User: What are the two sequences?

Expert: The target is pilus assembly protein CpaE from Agreia, possibly just one domain of it: MITVELARSLRDAGLVWKPASGDRFSIDTPAFDPEALDAEVFTVSDMTIEAQHYPTGTILGFNGTTEWALDSVELNEALWLPREDQLREMLRGAFRSLVRLETSEDAAPEYRVDIVFRGAPSSHTAADPAEAYGRAVLTLVSASSAAL

The starting design is a 93-residue minibinder: NGLTLRELLEVFREYVNNPEKQDEIVKEAYKRVKNSAKITRELFFLFMYKVYKAKESVDKMNLSEEEKKKLIKERIEEVLERFERFINFLLSQ

In silico complex, binder last:
Amino acid sequence: MITVELARSLRDAGLVWKPASGDRFSIDTPAFDPEALDAEVFTVSDMTIEAQHYPTGTILGFNGTTEWALDSVELNEALWLPREDQLREMLRGAFRSLVRLETSEDAAPEYRVDIVFRGAPSSHTAADPAEAYGRAVLTLVSASSAAL
Amino acid sequence: NGLTLRELLEVFREYVNNPEKQDEIVKEAYKRVKNSAKITRELFFLFMYKVYKAKESVDKMNLSEEEKKKLIKERIEEVLERFERFINFLLSQ
């Protein structure tokens, strides 16, 4: 799973989340000091959590009772944690390769995602493939936002 | 090792009834929350989120500090009642 830091970078660069079943998110609000508490990861589901669209905004509602569902996490305080498959899909035609790099027997694995975007190649390395994909996606999202 | 739903509800009651110890109560509970069932962990963080939103809402009001403290207490008692009903519903399943 990508880090919260990378997920924030993606959001700040303009990645838009349309919540759907199976999506993962954390609550990202000043009240939750990341050094004091580990962030809990929530899953959007048709049983417990669903997106609810109101004129005042979108909230993530918990299904269980009508009372419960009406009073939930606001979308702007929920930080999407895209899955590896979602990040790979966002790369579309920019994607070139995912490579597991040679590391010593006792070292953590390293992965490199290679992309070409608007003719410019780049490589993004991380110990987790999702993080490597996410760094690549950040390049695309950041370049698109800067151009517009 | 982890918290049961009943133990979680007792944590929430203790939190609401002991405002001067709220930070201490949360820190102690969190040590067990990480080993708890997913629904228990989700309810813990949702409760903390709802308490935060209640405090944030009151803090924006043009009220004295004494009036804010009283209203915050009333609002987080309402949060507790809602979580208690939901936890009791889950326990009845």
């Amino acid at each position: 799973m990508i880090t919260v830091e990378l997920a924030r970078s993606l959001r700040d660069a303009g990645l838009v989340w349309k919540p759907a079943s199976g999506d993962r998110f954390s609550i990202d609000t000043p009240a939750f000091d990341p050094e004091a508490l580990d962030a809990e990861v929530f899953t959007v589901s048709d049983m417990t959590i669903e997106a609810q669209h109101y004129p005042t905004g979108t909230i993530l509602g918990f299904n269980g009772t009508t009372e419960w569902a009406l009073d939930s996490v606001e979308l702007n305080e929920a930080l999407w944690l895209p899955r590896e498959d979602q990040l790979r899909e966002m790369l579309r035609g920019a994607f070139r390769s995912l490579v597991r790099l040679e590391t010593s027997e006792d070292a953590a694995p390293e992965y490199r995602v290679d992309i070409v975007f608007r003719g410019a190649p780049s490589s993004h390395t991380a110990a987790d493939p999702a993080e490597a994909y996410g760094r690549a996606v950040l390049t695309l999202v950041s370049a698109s936002s800067a151009a517009l | 090792n982890g918290l049961t739903l009943r133990e979680l509800l007792e944590v929430f009651r203790e939190y609401v009834n002991n405002p001067e110890k709220q930070d201490e109560i949360v820190k102690e509970a969190y040590k067990r929350v990480k080993n708890s069932a997913k629904i228990t962990r989700e309810l813990f963080f949702l409760f903390m989120y709802k308490v935060y939103k209640a405090k944030e809402s009151v803090d924006k009001m043009n009220l004295s500090e004494e009036e804010k403290k009283k209203l915050i207490k009333e609002r987080i008692e309402e949060v507790l009642e809602r979580f208690e009903r939901f936890i009791n519903f889950l326990l009845s399943q």

User: Where do they meet?

Expert: The binder's third helix, flanked by its second and fourth, covers a target patch that mixes greasy residues (Phe32, Leu37, Phe42, Trp68, Val73) with acidic ones (Asp38, Glu40, Glu77). Every structure and binding outcome here comes from computation, with nothing measured. Mutations are always in the binder, and each trial is compared with the baseline, the best design so far.

User: Take p.Arg41Trp, p.Arg85Lys and p.Phe89Met together: good idea or bad idea for binding?

Expert: Bad idea; predicted binding drops. Arg41 forms a salt bridge with target Glu40, which tryptophan cannot do, while Arg85 and Phe89 have no lasting target contact. The lost charge is a plausible cause, but the variant has no reliable modelled position and the mutations come together.

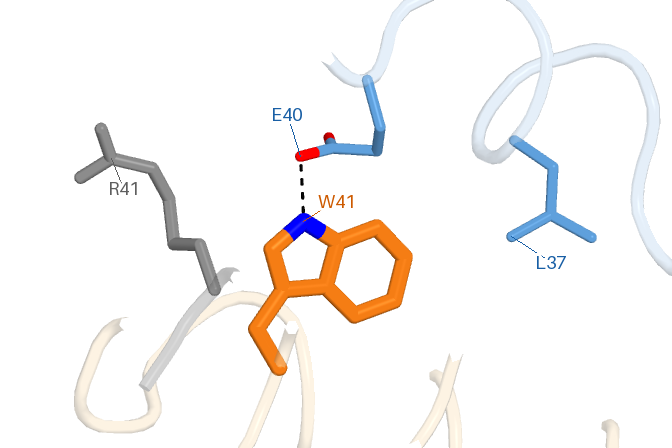
Position 41 in p.Arg41Trp, with the old side chain gray, the new one orange, and target Leu37 and Glu40 blue. The close-ups each come from a single predicted structure, whose polar contacts are dashed; only those that persist from model to model count as bonds in the text.

User: Suppose someone swaps in p.Leu46Met. Is that an upgrade?

Expert: No, more of a wash in the predictions. Leu46 rests against target Phe42 and Trp68, whereas the flexible methionine reaches target Val73 instead. One greasy contact seems to replace another, and the baseline stays.

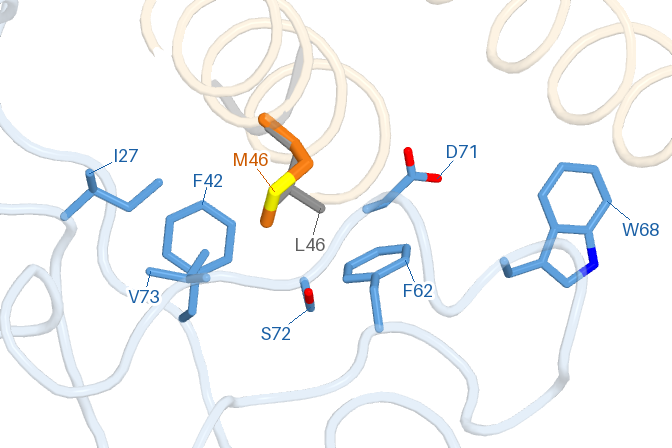
The p.Leu46Met site among target Phe42, Trp68 and Val73.

User: Does a variant with p.Lys38Gln, p.Glu42His and p.Leu46Met bind less well than the baseline?

Expert: No, it is predicted to bind far better, and all three carry forward. Gln38 gives up lysine's salt bridge to target Glu40 and hydrogen bond to the target Val41 backbone. His42 takes over both partners through hydrogen bonds and keeps glutamate's contact with target Phe42. Met46 touches target Phe42 and Val73, and binder Lys27 now meets target Ala36. Removing a negative charge near target Glu40 plausibly helps, though histidine's share isn't isolated.

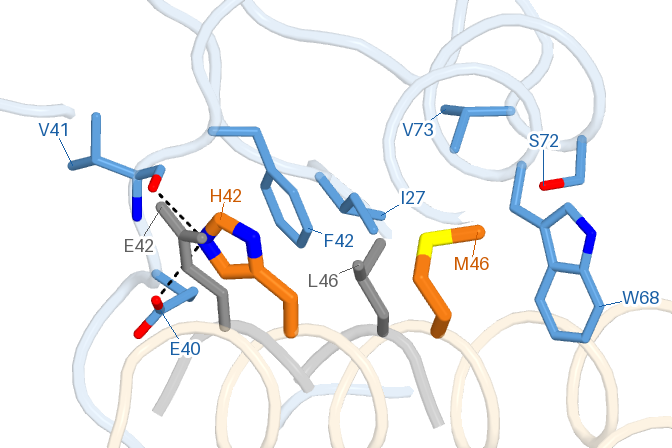
The p.Glu42His and p.Leu46Met sites with target Glu40, Val41, Phe42 and Val73.

User: Following p.Phe44Val, how does the binder compare?

Expert: Its predicted binding is far worse, with no dependable placement on the target. Phe44 only grazes target Leu37, so its contacts don't explain this. The ring may support the binder's own fold.

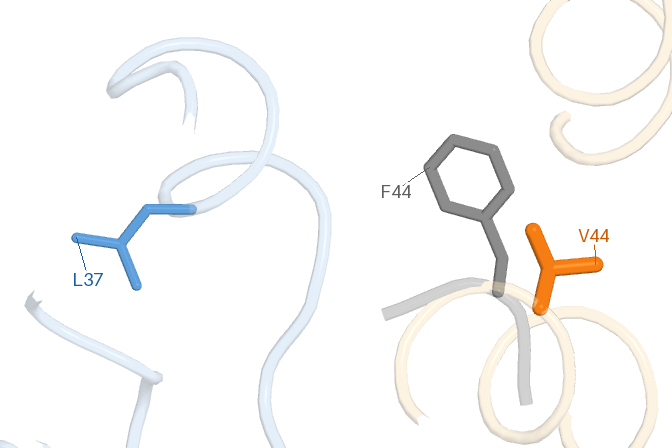
The p.Phe44Val site beside target Leu37.

User: Is p.Phe45Asn a stronger or a weaker candidate?

Expert: Much weaker, the predictions suggest. Phe45 nestles among target Phe32, Leu37 and Glu40, while the asparagine variant finds no convincing fit. A small polar amide is probably a poor filler for this largely greasy space.

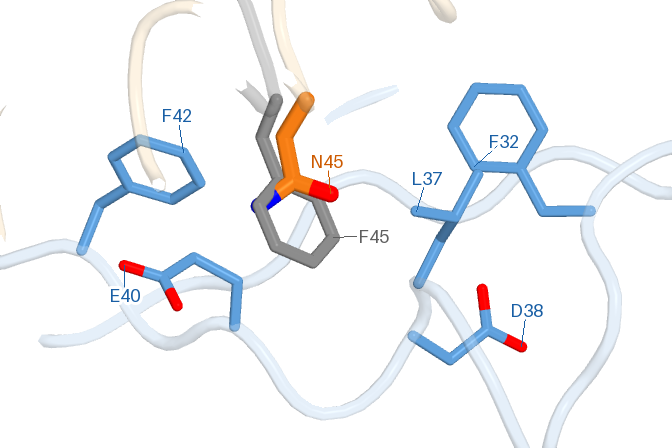
The p.Phe45Asn site with target Phe32, Leu37 and Glu40.

User: What about p.His42Lys, p.Tyr52His and p.Arg82Thr: good idea or bad?

Expert: Bad; predicted binding falls sharply, and the binder's position becomes uncertain. The trial replaces both His42, with its hydrogen bonds to target Glu40 and Val41, and Tyr52, which lies against target Thr29 and Ala31. Arg82 has no regular target partner. Either contacting position could account for the loss.

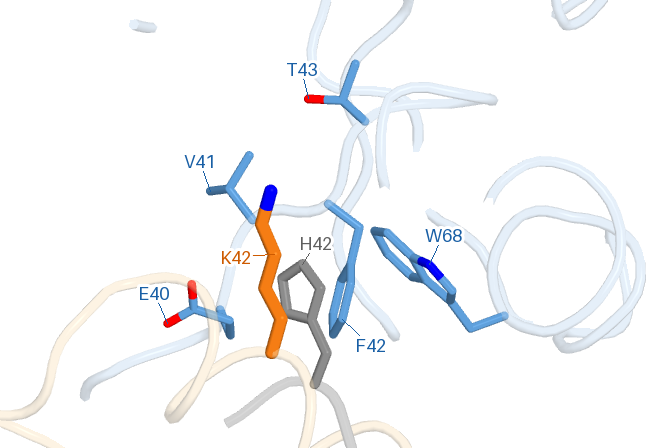
The p.His42Lys site with target Glu40, Val41 and Phe42.

User: Would p.Arg41Leu, p.Phe44Arg and p.Lys53Arg be an upgrade?

Expert: No, a large predicted downgrade, without a trustworthy complex. Leucine cannot keep Arg41's salt bridge to target Glu40, and position 44 again loses its ring. Arginine at 53 preserves the charge that pairs with target Glu77, but this combination can't show whether it is tolerated.

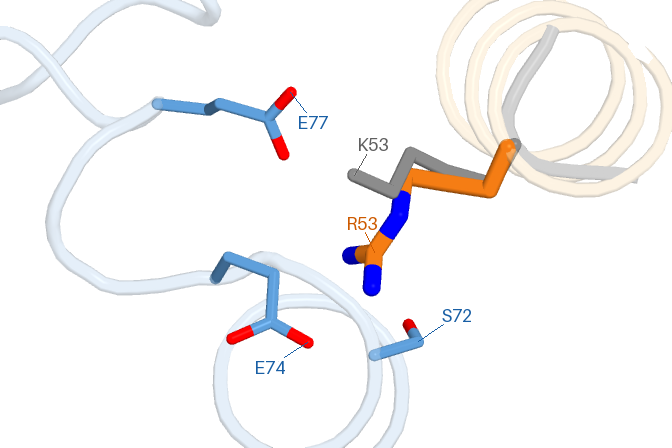
The p.Lys53Arg site near target Glu74 and Glu77, with the variant overlaid on the baseline's pose.

User: Does the variant with p.Ile39Lys, p.Arg41Lys and p.Phe45Tyr bind less well?

Expert: Yes, far less well by prediction, and it has no settled position. Ile39 just brushes target Thr65. Lysine at 41 keeps the charge facing target Glu40 but has less reach than arginine, and tyrosine brings a hydroxyl into Phe45's greasy surroundings. Any of these might matter.

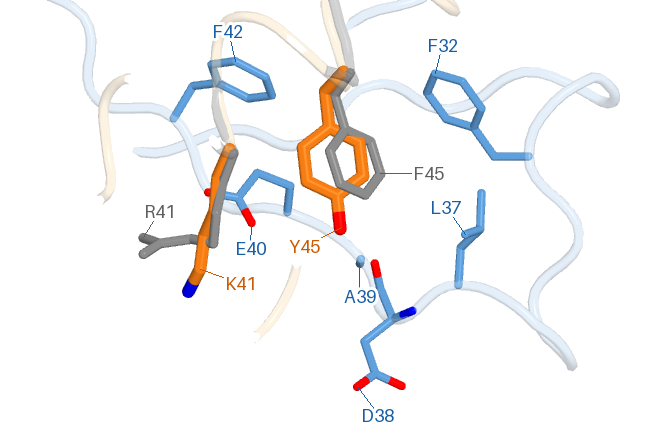
The p.Phe45Tyr and p.Arg41Lys sites near target Phe32, Leu37 and Glu40, with the variant overlaid on the baseline's pose.

User: How does the binder compare after p.Lys53Ile?

Expert: It is expected to bind far worse, and cannot be placed reliably. Lys53 lies along target Glu77 and forms a salt bridge with it. Isoleucine is shorter and uncharged, so this lone mutation suggests that the pairing matters.

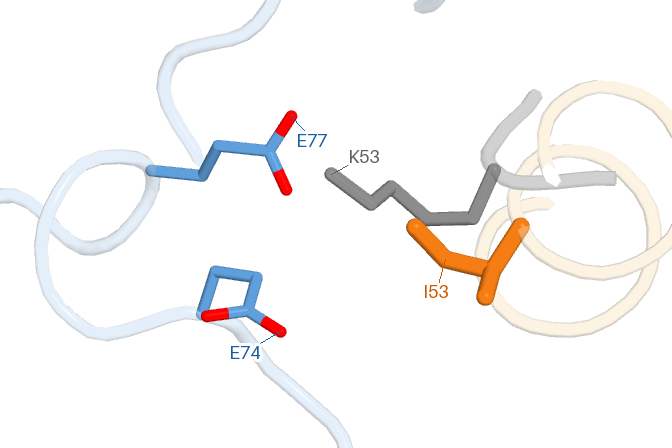
The p.Lys53Ile site facing target Glu74 and Glu77.

User: Is p.Phe45Val stronger or weaker?

Expert: Weaker, according to the predictions. Valine keeps target Phe32 and Glu40 and picks up target Phe42, but misses target Leu37. Despite gains elsewhere, binder Tyr30 and His42 lose hydrogen bonds to target Asp38 and Glu40, respectively. Set beside asparagine, this suggests that greasiness helps at 45 but bulk counts too.

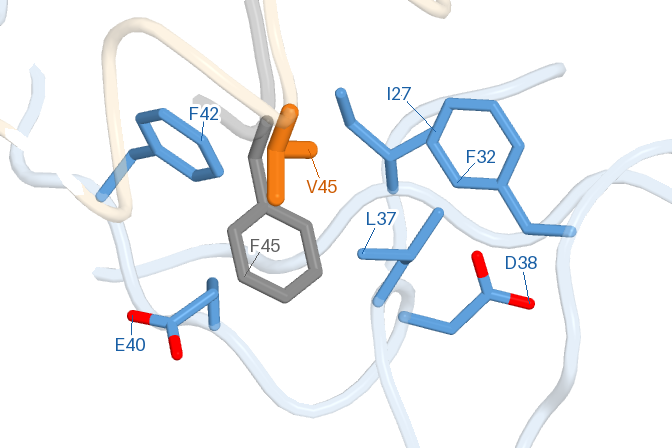
The p.Phe45Val site with target Phe32, Leu37, Glu40 and Phe42.

User: Good idea or bad: p.Tyr30Phe, p.Glu56Gly and p.Phe86Met?

Expert: Bad; modelled binding drops and the binder shifts. Tyr30 spans target Ala36 to Asp38, hydrogen-bonding to the latter's backbone; phenylalanine, lacking the hydroxyl, keeps only target Ala36. Gly56 removes a negative charge near target Glu77 but may loosen the helix. Met86 reaches target Trp68 and Leu70, where the baseline's Phe86 has no firm contact. The lost hydrogen bond is one suspect.

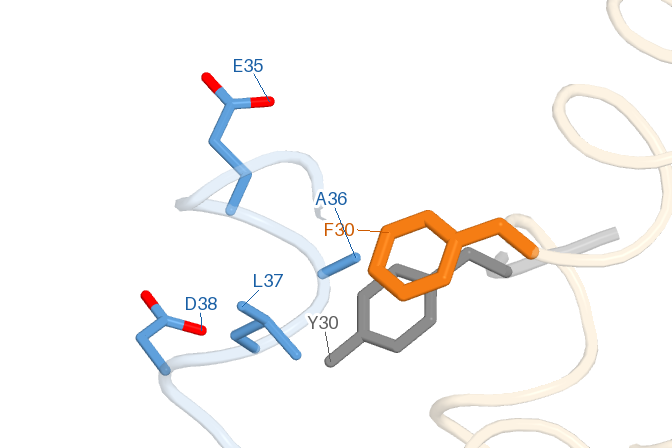
The p.Tyr30Phe site with target Ala36, Leu37 and Asp38.

User: Suppose someone swaps in p.Tyr30Val, p.His42Lys and p.Met48Tyr. An upgrade?

Expert: No, a steep downgrade in predicted binding. Val30 hardly reaches target Ala36 and loses tyrosine's other contacts. Lys42 still touches target Phe42 but makes none of histidine's hydrogen bonds, so positive charge seems no substitute. Tyr48 meets target Phe32, as methionine does. The losses center on 30 and 42, though their effects can't be separated.

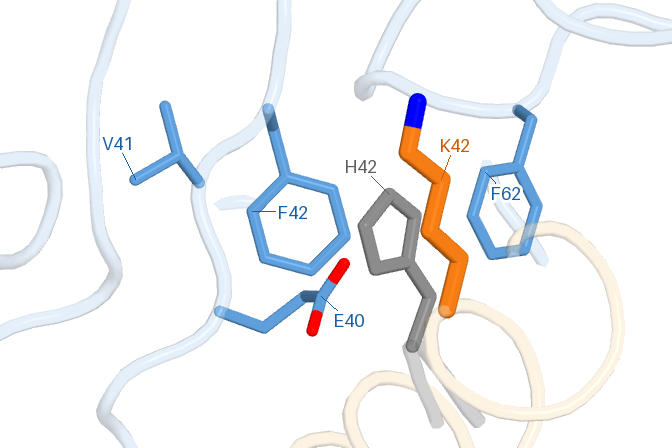
The p.His42Lys site beside target Glu40, Val41 and Phe42.

User: With p.Ile39Lys, p.Arg41Lys and p.Glu56Asp, does it bind less well?

Expert: Yes, predicted binding is far poorer, with no credible arrangement. Asp56 retains the negative charge that sits near target Glu77. The two lysines recur, this time with Phe45 intact, which casts suspicion on replacing Ile39 near target Thr65, Arg41 at target Glu40, or both.

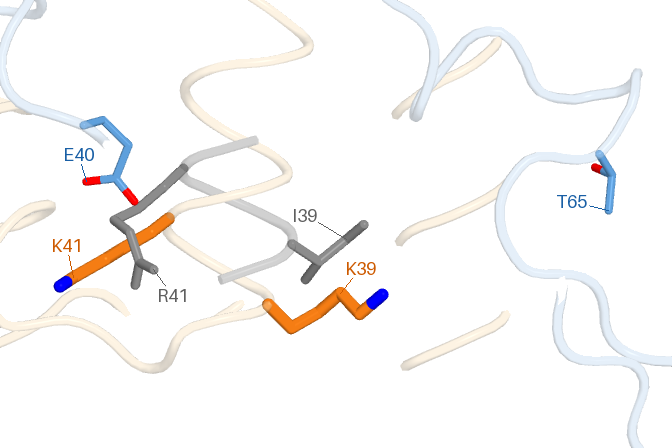
The p.Arg41Lys and p.Ile39Lys sites with target Glu40 and Thr65.

User: Following p.Met48Ile, how does it compare?

Expert: It is predicted to bind better, and Ile48 joins the baseline. Both side chains lean on target Phe32, so the contacts alone don't explain the gain. The stiffer, branched isoleucine may fit that ring more snugly.

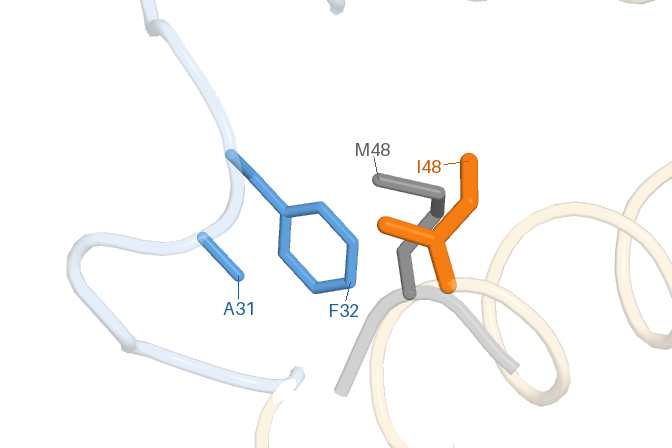
The p.Met48Ile site with target Ala31 and Phe32.

User: Do p.Glu56Arg, p.Phe86Met and p.Phe89Tyr make a stronger or a weaker candidate?

Expert: Stronger, the predictions indicate, and all three are kept. Arg56 has no steady partner but removes the like-charge pairing with target Glu77. Met86 gives up the contact Phe86 makes with target Phe62 in this baseline. Where Phe89 skims target Ile59, Tyr89 settles against target Ile59 and Gly61. Less repulsion and added packing could both contribute.

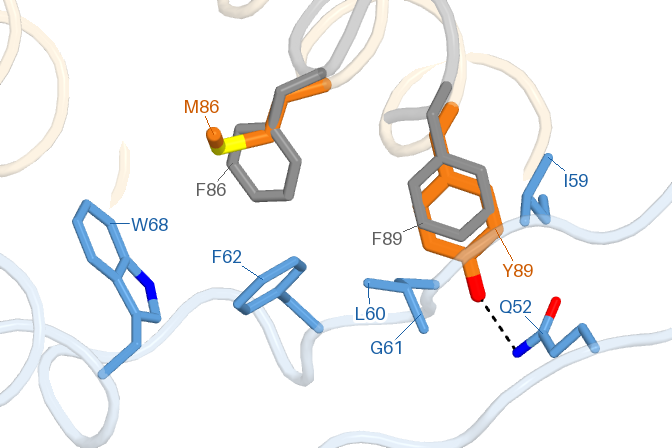
The p.Phe89Tyr and p.Phe86Met sites with target Ile59, Gly61 and Phe62.

User: And p.Lys27His: good idea or bad?

Expert: Neither, really; predicted binding holds steady. Histidine keeps lysine's contact with target Ala36 and adds target Asp33, while binder Lys50 gains a hydrogen bond to target Ser72. These additions apparently count for little, and Lys27 stays.

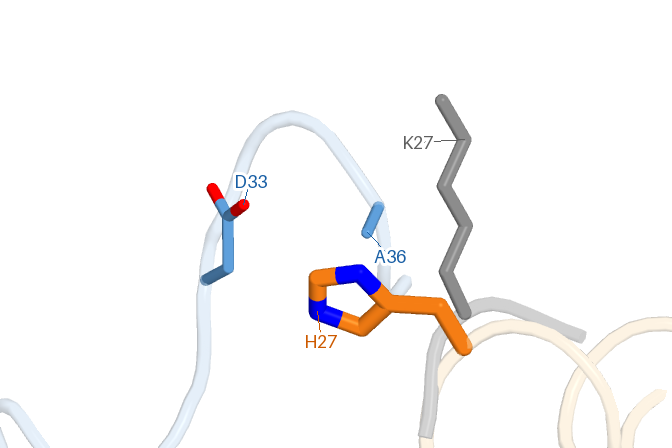
The p.Lys27His site with target Asp33 and Ala36.

User: Would p.Ala37Lys be an upgrade?

Expert: No, it computes as a wash and isn't kept. Neither residue at this binder loop position engages the target consistently, although binder Met46 picks up target Phe42. The added charge seems to have nothing to pair with.

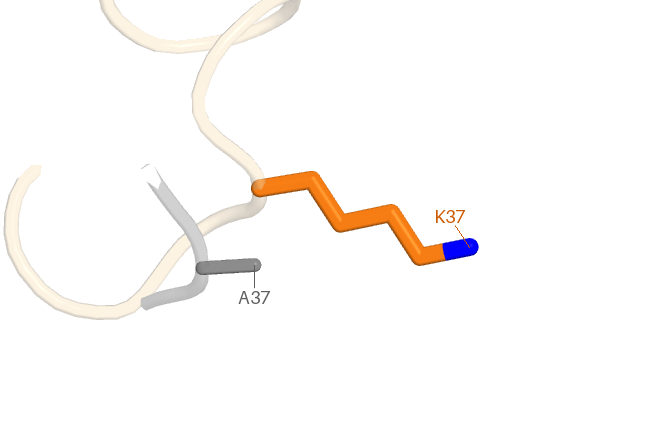
The p.Ala37Lys site, with no target residue near enough to draw.

User: Does the variant with p.Lys27His, p.Thr40Val and p.Glu81Lys bind less well?

Expert: No, about as well by prediction, so the baseline stands. His27 again touches target Asp33 and Ala36, and binder Met46 again gains target Phe42. Binder positions 40 and 81 have no sustained target contact before or after, which fits the unchanged outcome.

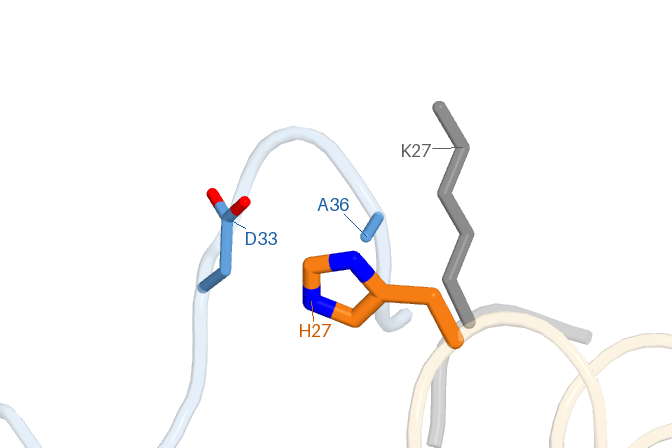
The p.Lys27His site in this combination, beside target Asp33 and Ala36.

User: Which design comes out best?

Expert: The one carrying p.Lys38Gln, p.Glu42His, p.Leu46Met, p.Met48Ile, p.Glu56Arg, p.Phe86Met and p.Phe89Tyr. It has a confidently modelled interface and is predicted to bind far better than the start: NGLTLRELLEVFREYVNNPEKQDEIVKEAYKRVKNSAQITRHLFFMFIYKVYKAKRSVDKMNLSEEEKKKLIKERIEEVLERFERMINYLLSQ

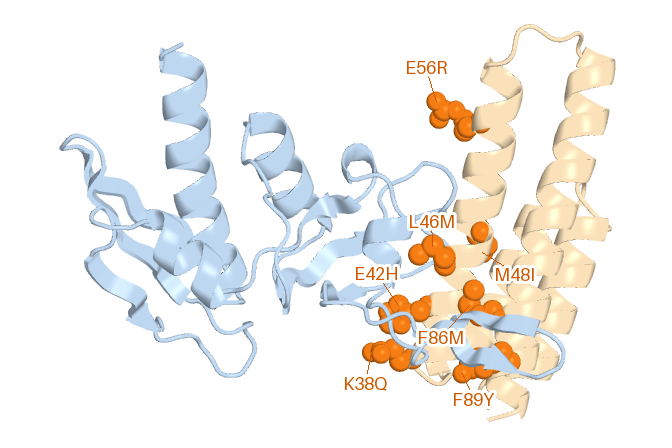
The final complex, with the target pale blue, the binder pale orange and side chains that differ from the start as orange spheres.

User: So what does this target want from a binder?

Expert: The predictions favor a greasy helix face bordered by partners for the target's acids. In the middle, that means a large nonpolar ring at binder 45 against target Phe32 and Leu37, isoleucine at 48 against target Phe32, and methionine or leucine at 46 near target Trp68. Binder Tyr49 touches target Ile27 and Val73 and hydrogen-bonds to target Glu77, though no trial varies it.

Around that, they favor binder Lys53 for target Glu74 and Glu77. With less certainty, since these change only in combinations, they favor binder Arg41 and His42 for target Glu40, Tyr30 for target Asp38, and tyrosines at 52 and 89 for packing along the edges.

They disfavor shrinking binder Phe45, putting an uncharged greasy residue at 53, or trimming Phe44 despite its faint contact. Acids at binder 42 and 56, close to the target's own, are probably best avoided, while the changes tried at binder 27, 37, 40 and 81 make little predicted difference.